Mutations in a minibinder against a Dokdonia Dabb family protein

The target is a Dabb family protein from Dokdonia.

Target sequence: MKLSVALFVLIITLGCSQENTTSTREISKQEMKHTRQLRHMVLFKFNEESTIQEIEKIVTDFSTLPSQIKSIKDYEWGLHKSAEDLNKGFTHAFLLTFDSQDGLDTYLPHTAHQNFVASIQPHIADVMVIDYWTN

Starting binder sequence: QFRIEVETKNPEIKEYFEMLNEVIQEMEKMGMPADYAQKQARKIAEMIKNGEDEAEILELLKKKVSLLIKLPRFV

Computed backbone of the complex, before any changes:
């Protein structure tokens, strides 16, 4: 029983040691970089001339980017709903998650992102971007 | 290569319009659709040519240049 448990742990450790040497190094880099994920928060203020249909298309198009850009690890969006009028006219919030700065640096120049940006330019009155590492 | 030369005695308008030209050129270099930005540049150039209010022109230029720079870089 002790020898069988020791052999089982040793086989797992040796297989995991090769994968663990690579996986442990990747996990350690991820734990140093990715215990903290990078959040990319985008708030939009739309022009008064922007129609509901145009704004809904922008939401749909933004929501499609995660399927086109692999570095986006998580995505959510929502409407401002605070009871107080402290949103400064920003009505839509989008939150993207990356595992690293490299993920964001891949996202920004990506063709799908650039085409999305070009399509929204007529409708955006202002933008706020908040990037942060999670704690 | 897109570029509009504007005639103005206002050095700040000339500076910001040149920034608009440069932003549009960068969009084209990146393969980004630039037709909206080019249309905005032509509209503002017409406002300058027609002698429209310079404070209004400058405010519009600053806003357009700022958004055109920010969106592809930070959104």

All structures and binding effects described here are computed, not measured.

Mutant 1. For the binder carrying M27L, K63R and F74P, predicted association is strongly disfavored relative to the running best, here the starting design. No reliable pose emerges. Originally, M27 grazes target Q121, K63 forms a salt bridge with target D126 and a hydrogen bond to the A125 backbone, and the F74 backbone hydrogen-bonds to target H40. Proline lacks an amide hydrogen and could distort the end of helix 3, but its effect is not isolated.

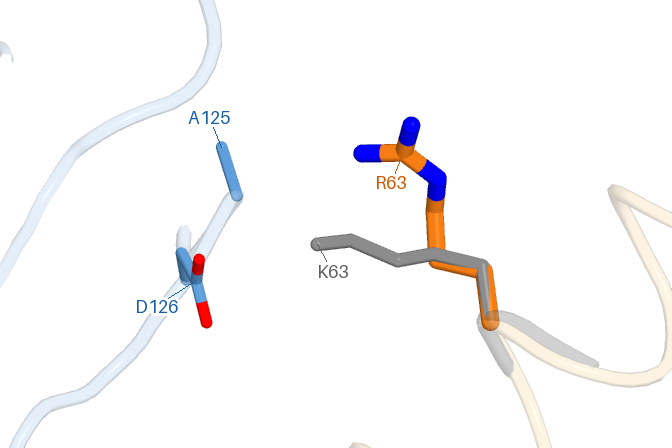
K63R laid onto the earlier pose near target A125 and D126, with the old side chain gray, the new one orange and target residues blue. These views use one predicted model apiece and draw its polar contacts as dashes; the discussion ignores those that don't recur across predictions.

Mutant 2. Once L67I and V75F are in the sequence, affinity is expected to be much lower. I67 keeps leucine's contact with target I124 and adds D126. The terminal V75 rests on target V42 and F44; phenylalanine also reaches V117, I120 and V127, but its backbone hydrogen-bonds to target H113 instead of H40. Binder L71 loses target I124 and V127, and P72 loses V117, suggesting that the ring displaces its neighbors.

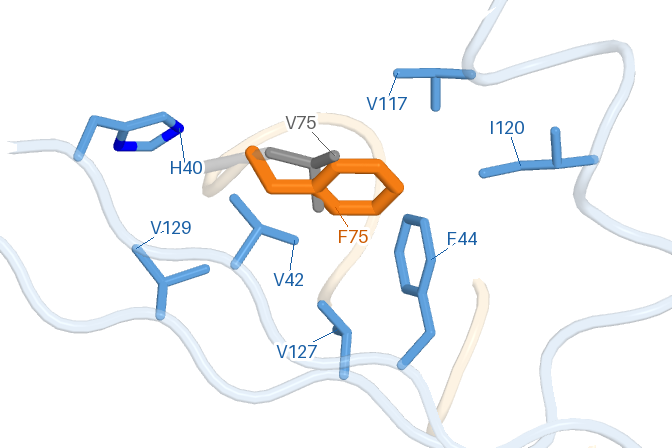
V75F among target H40, V42, F44, V117, I120 and V127.

Mutant 3. Computationally, the binder carrying M27I, P72G and V75L binds unfavorably compared with the running best. Position 27 still only brushes target Q121. L75 preserves valine's contacts and adds target V117, whereas G72 gives up proline's backbone hydrogen bond to target Q114 and most of its contact with V117. Glycine's flexibility may loosen the helix, though any of the three mutations could contribute.

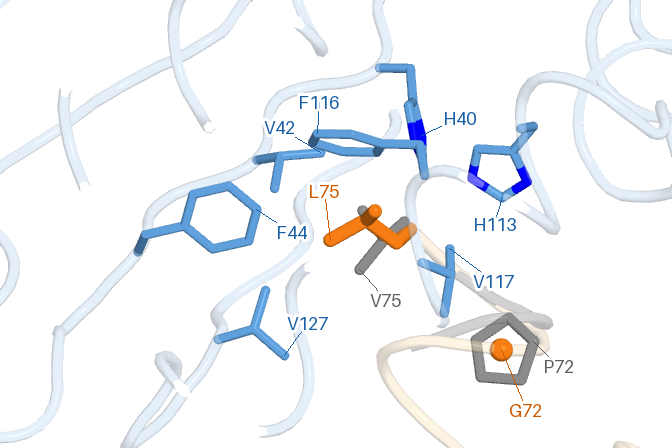
V75L and P72G near target H40, V42, F44 and V117.

Mutant 4. For the binder carrying M27Q and F74Y, modelled association is favored over the running best. Q27, in helix 1, touches target Q121 as lightly as methionine does, and Y74 retains the backbone hydrogen bond to target H40. The contacts do not explain the gain, although both mutations add polarity that may suit partly exposed positions. Both are carried forward.

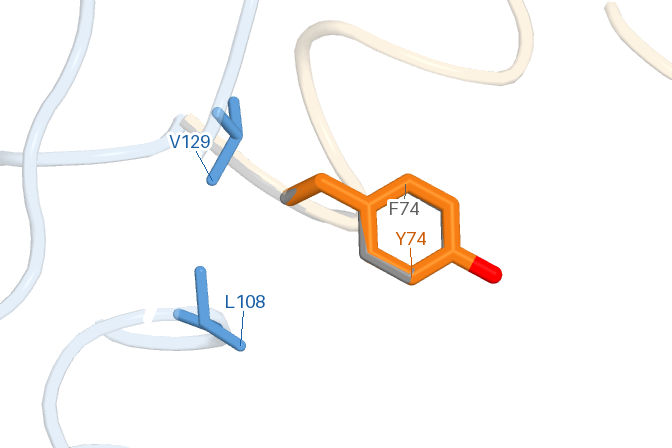
F74Y beside target L108 and V129.

Mutant 5. Once R73V is in the sequence, predicted affinity is lower. Both side chains only skim target L108, so the contacts offer no explanation. Valine removes a charge and favors helices less than arginine does, which might unsettle the end of helix 3.

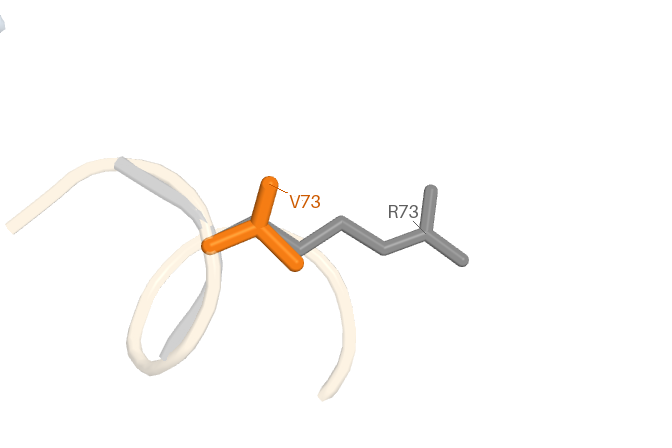
R73V, with no target residue close enough to be drawn.

Mutant 6. Computationally, the binder carrying Q27D, K63W and V75Y binds very unfavorably compared with the running best. It has no dependable pose. In the running best, Q27 lies near target Q121, K63 rests on target A125, and V75 sits against target V42 and F44 while its backbone hydrogen-bonds to H40 and Y107. Tyrosine may crowd that site, as phenylalanine appears to, but the new charge and the bulky tryptophan are also candidates.

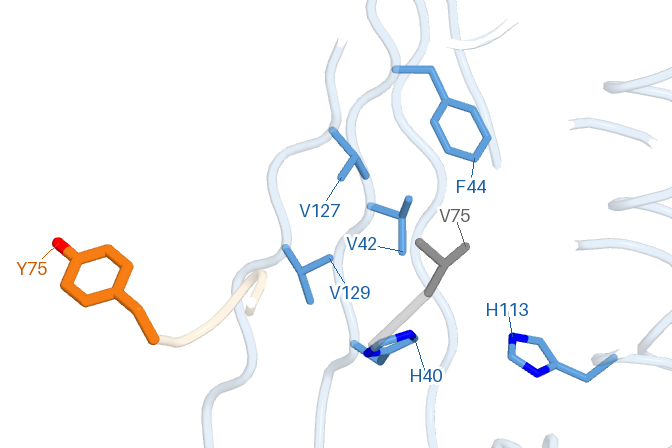
V75Y laid onto the earlier pose, near target H40, V42, F44 and V127.

Mutant 7. For the binder carrying E46Q and L67T, predicted association is disfavored relative to the running best. Position 46, in helix 2, makes no lasting target contact either way. L67 lies against target I124 and A125, which the smaller, polar threonine hardly reaches. Lost nonpolar packing is a plausible cause, and a new salt bridge from binder K70 to target D126 does not compensate.

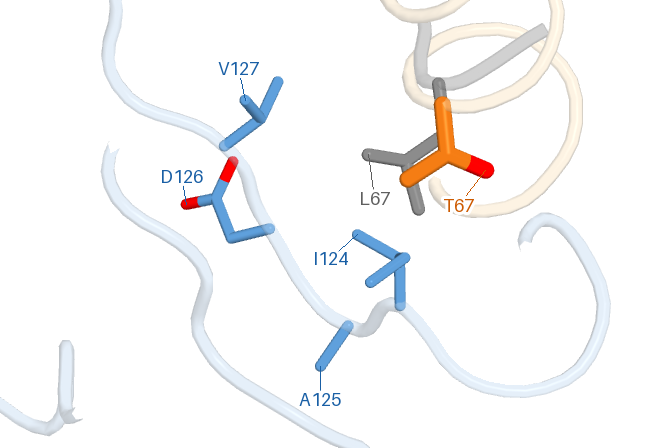
L67T beside target I124, A125, D126 and V127.

Mutant 8. Once I24V, E46Q and L67I are in the sequence, affinity is expected to be higher. Positions 24 and 46 remain without steady target contacts. I67 keeps target I124 and trades A125 for D126 and V127, while binder Q27 gains a hydrogen bond to target Q121 and M32 packs against the same residue. Isoleucine may fit this target strand better, which would implicate V75F in mutant 2, but it is never tested alone. All three mutations are carried forward.

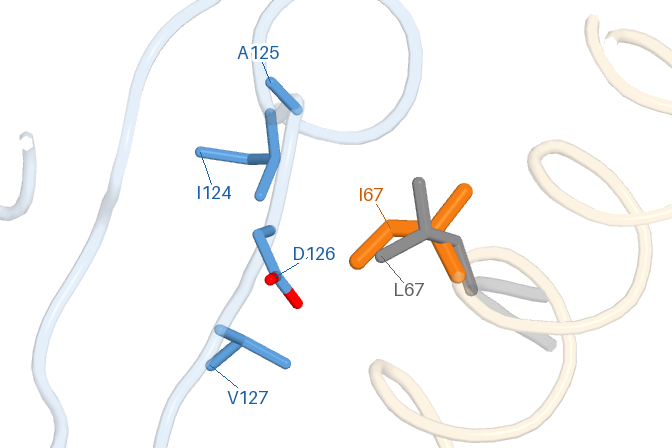
L67I beside target I124, A125, D126 and V127.

Mutant 9. Computationally, the binder carrying L68M binds comparably to the running best. Leucine's packing against target Q121 fades to a light touch. Binder I67 exchanges target I124 and V127 for A125, while L71 picks up target V117 and V75 picks up V127. The flexible, nonpolar methionine seems to allow a roughly even exchange. The running best retains L68.

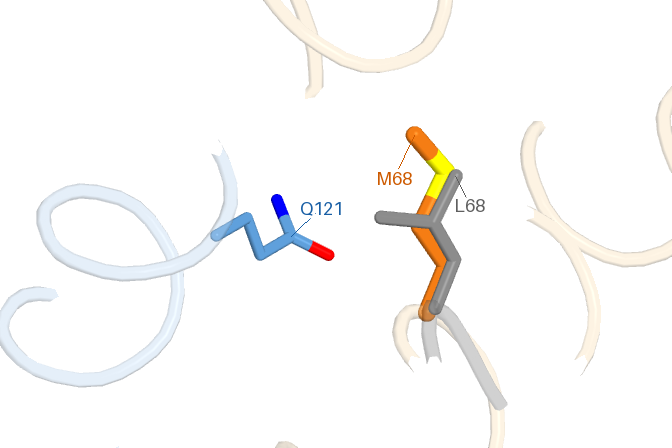
L68M beside target Q121.

Mutant 10. For the binder carrying Q27Y, L71F and Y74H, modelled association is strongly disfavored relative to the running best. Y27 still hydrogen-bonds to target Q121, and position 74 remains peripheral. L71 nestles among target I120, Q121, I124 and V127; phenylalanine exchanges V127 for V117, and binder I67 loses target I124 and V127. The ring may lift helix 3 from the strand, although this mutant cannot assign the cause.

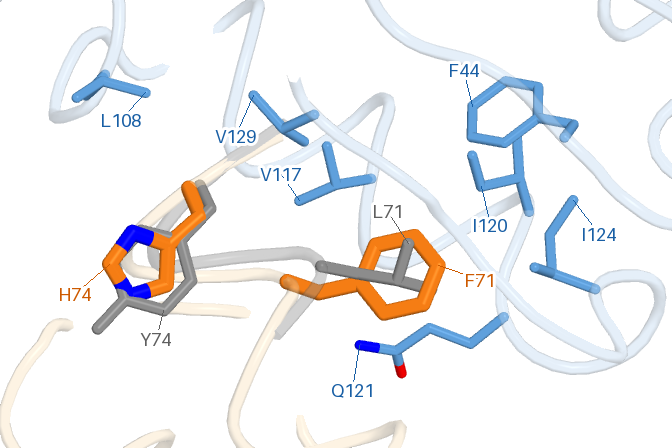
L71F and Y74H near target L108, V117, I120, Q121, I124 and V129.

Mutant 11. Once M30E and L71D are in the sequence, predicted affinity is much lower. The binder finds no well-defined pose. M30 only grazes target Q114, whereas L71 occupies a largely hydrophobic site. The cost of burying aspartate there is the likelier explanation, though glutamate may add to the loss.

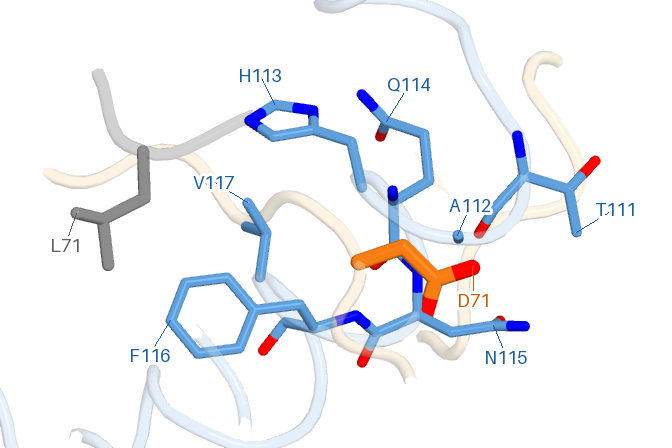
L71D laid onto the earlier pose, with target H113, Q114, F116 and V117.

Mutant 12. Computationally, the binder carrying Q27N, Y36S and R73V binds far less favorably than the running best. The shorter N27 loses the hydrogen bond to target Q121. Y36, in helix 2, covers target Q121 and P122; serine and binder Q40 now each hydrogen-bond to Q121 and touch P122. V73 meets target I12, but binder I67 loses target V127 and L71 loses I124. The new polar contacts may be poor substitutes for the ring, though R73V is already unfavorable alone.

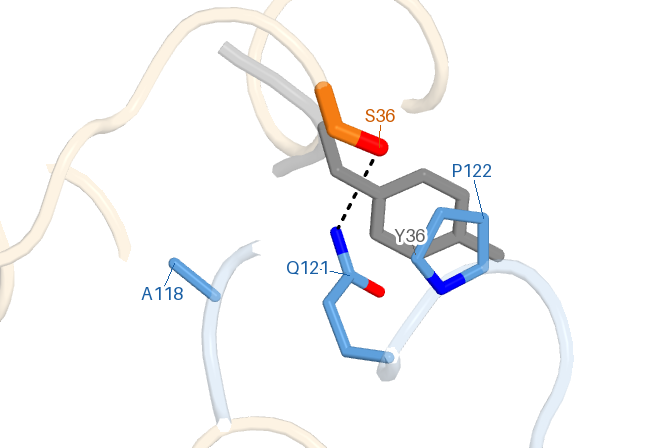
Y36S near target A118, Q121 and P122, with the old binder laid onto the new pose.

Mutant 13. For the binder carrying L68H, predicted association is strongly disfavored relative to the running best. Histidine lies against target Q121 as leucine does, but binder Q27 and M32 lose their contacts with that residue, and I67 loses target V127. Since methionine is tolerated, the rigid, polar ring probably disturbs the arrangement around Q121.

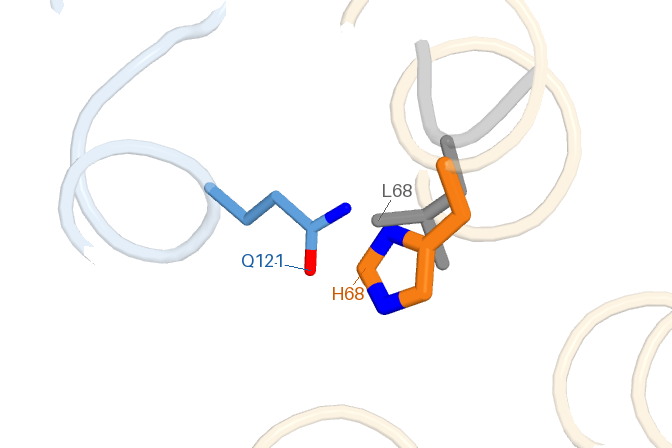
L68H beside target Q121.

Mutant 14. Once Y36V and I67Y are in the sequence, affinity is expected to be much lower. No pose is predicted with confidence. Valine offers less surface to cover target Q121 and P122, and tyrosine may be too large where I67 meets target I124, D126 and V127. Either could be responsible.

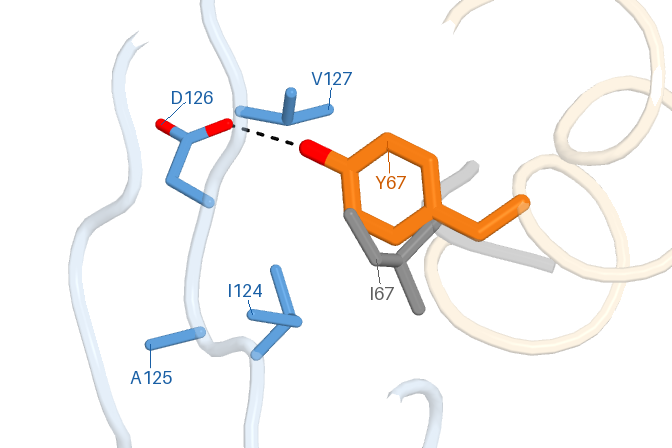
I67Y beside target I124, A125, D126 and V127.

Mutant 15. Computationally, the binder carrying L71F binds very unfavorably compared with the running best. As in mutant 10, the ring reaches target V117 and leaves V127. Binder P72 loses target V117 and V75 loses V42, despite new contacts for V75 and a hydrogen bond from K70 to the target V127 backbone. This mutation alone suffices for a large loss, suggesting that the site selects for shape as well as hydrophobicity.

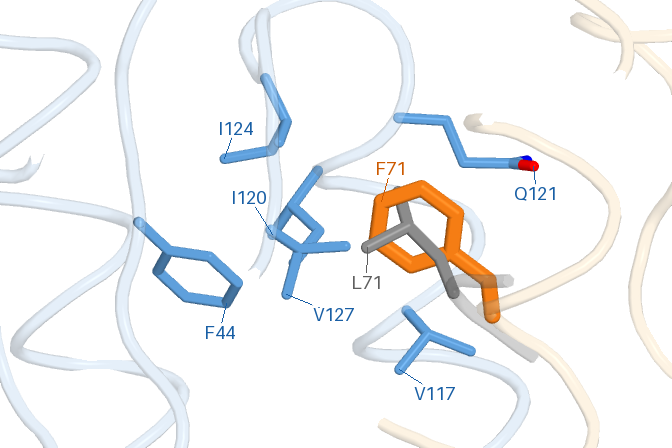
L71F among target F44, V117, I120, Q121, I124 and V127.

Mutant 16. For the binder carrying M30Y and Y36S, modelled association is strongly disfavored relative to the running best. Y30 loses methionine's light touch on target Q114. S36 hydrogen-bonds to target Q121 but leaves P122, and binder Q40 again steps in. Binder Q27 loses its hydrogen bond, and the loop residue M32 leaves target V117 and A118. Removing the Y36 ring may loosen this side of the interface, though M30Y could contribute.

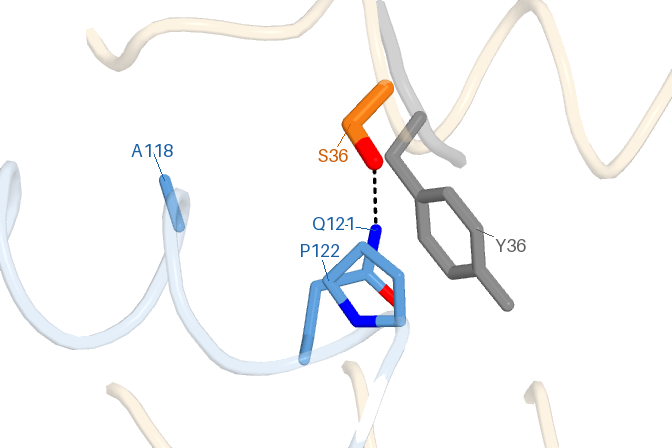
Y36S near target A118, Q121 and P122.

Mutant 17. Once I67V and L71A are in the sequence, predicted affinity is much lower. V67 touches only target A125, and A71 retains none of leucine's contacts. The binder shifts, with K63 now forming a salt bridge to target E49 and M32 leaving target V117 and A118. Shrinking both side chains probably removes too much of the hydrophobic anchor.

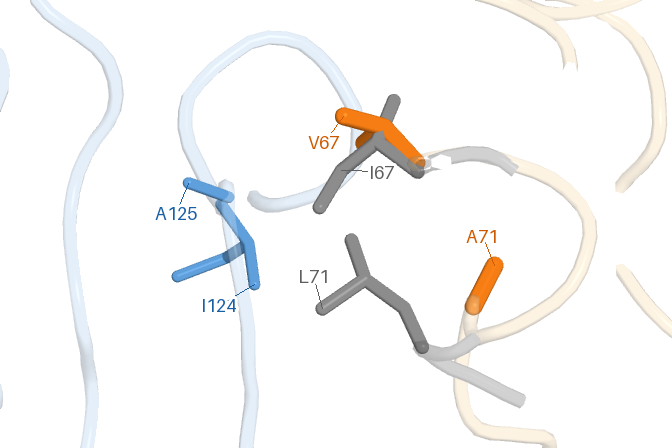
L71A and I67V near target I124 and A125, with the old binder laid onto the new pose.

Mutant 18. Computationally, the binder carrying Q27L and I67L binds far less favorably than the running best. L27 cannot make glutamine's hydrogen bond to target Q121, and the restored L67 keeps target I124 but not D126 or V127. Binder M32 also loses target V117, A118 and Q121. The result is consistent with useful roles for Q27 and I67, without separating them.

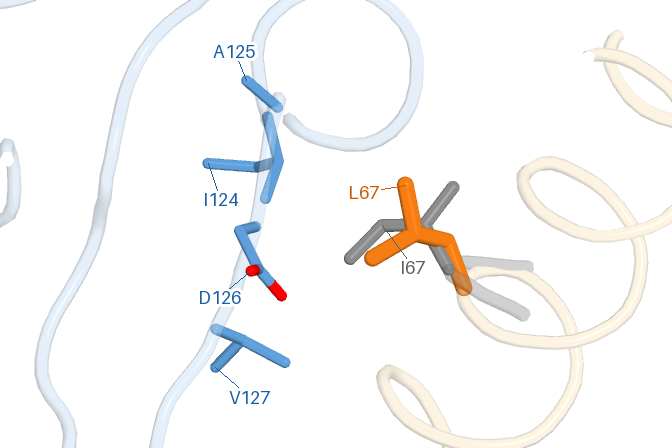
I67L beside target I124, A125, D126 and V127.

Mutant 19. For the binder carrying P72M, predicted association is favored over the running best. Methionine gives up the backbone hydrogen bond to target Q114 and only brushes V117. Binder I67 gains target A125 and V75 gains V127, while M32 loses target A118 and Q121. These exchanges do not clearly explain the gain. Methionine may stabilize helix 3 better than proline or the glycine of mutant 3. P72M is carried forward.

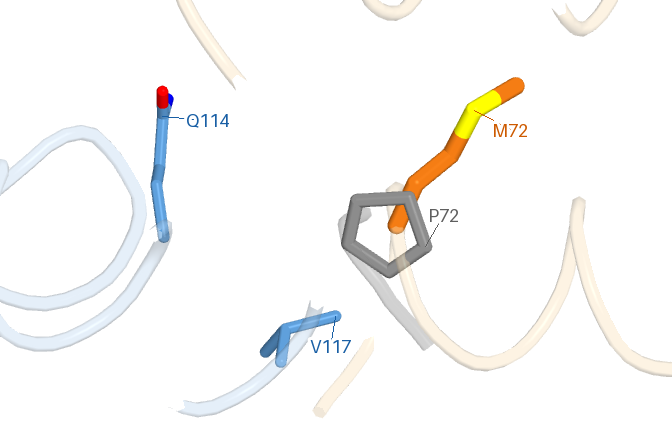
P72M near target Q114 and V117.

The best design overall is mutant 19, which carries I24V, M27Q, E46Q, L67I, P72M and F74Y. It is predicted to bind far better than the starting design, with a confidently modelled interface.

Final binder sequence: QFRIEVETKNPEIKEYFEMLNEVVQEQEKMGMPADYAQKQARKIAQMIKNGEDEAEILELLKKKVSILIKLMRYV

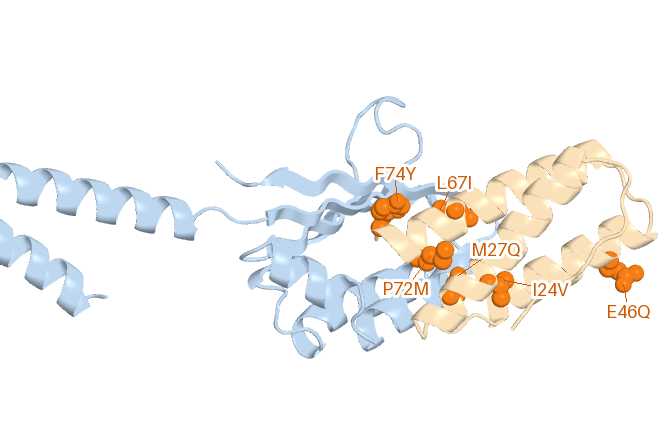
The final complex, with the target pale blue, the binder pale orange and side chains that differ from the start as orange spheres.

Against this target, the predictions favor aliphatic side chains of closely matched size along helix 3 and the binder's terminus. These are isoleucine at 67 along target I124 to V127, leucine at 71 against target Q121, I124 and V127, and valine at 75 on target V42 and F44, its backbone hydrogen-bonded to H40 and Y107. Binder K70 adds a salt bridge to target D126.

Around target Q121, the predictions favor leucine or methionine at binder position 68, tyrosine at 36 covering target P122, and glutamine at 27, although its hydrogen bond is not a steady feature of the final model. Binder M30, M32 and P33 meet the target helix at Q114, V117 and A118. Near the binder's end, methionine is preferred to proline at 72, and arginine to valine at 73.

The clearest substitutions to avoid, each tested alone, are phenylalanine at 71 and histidine at 68. Mutants with several mutations also argue against aromatic rings at 67 or 75, a small or charged residue at 71, and a small residue at 36. Extra contacts at one position often accompany losses at its neighbors, so the predictions favor side chains that leave the surrounding packing intact.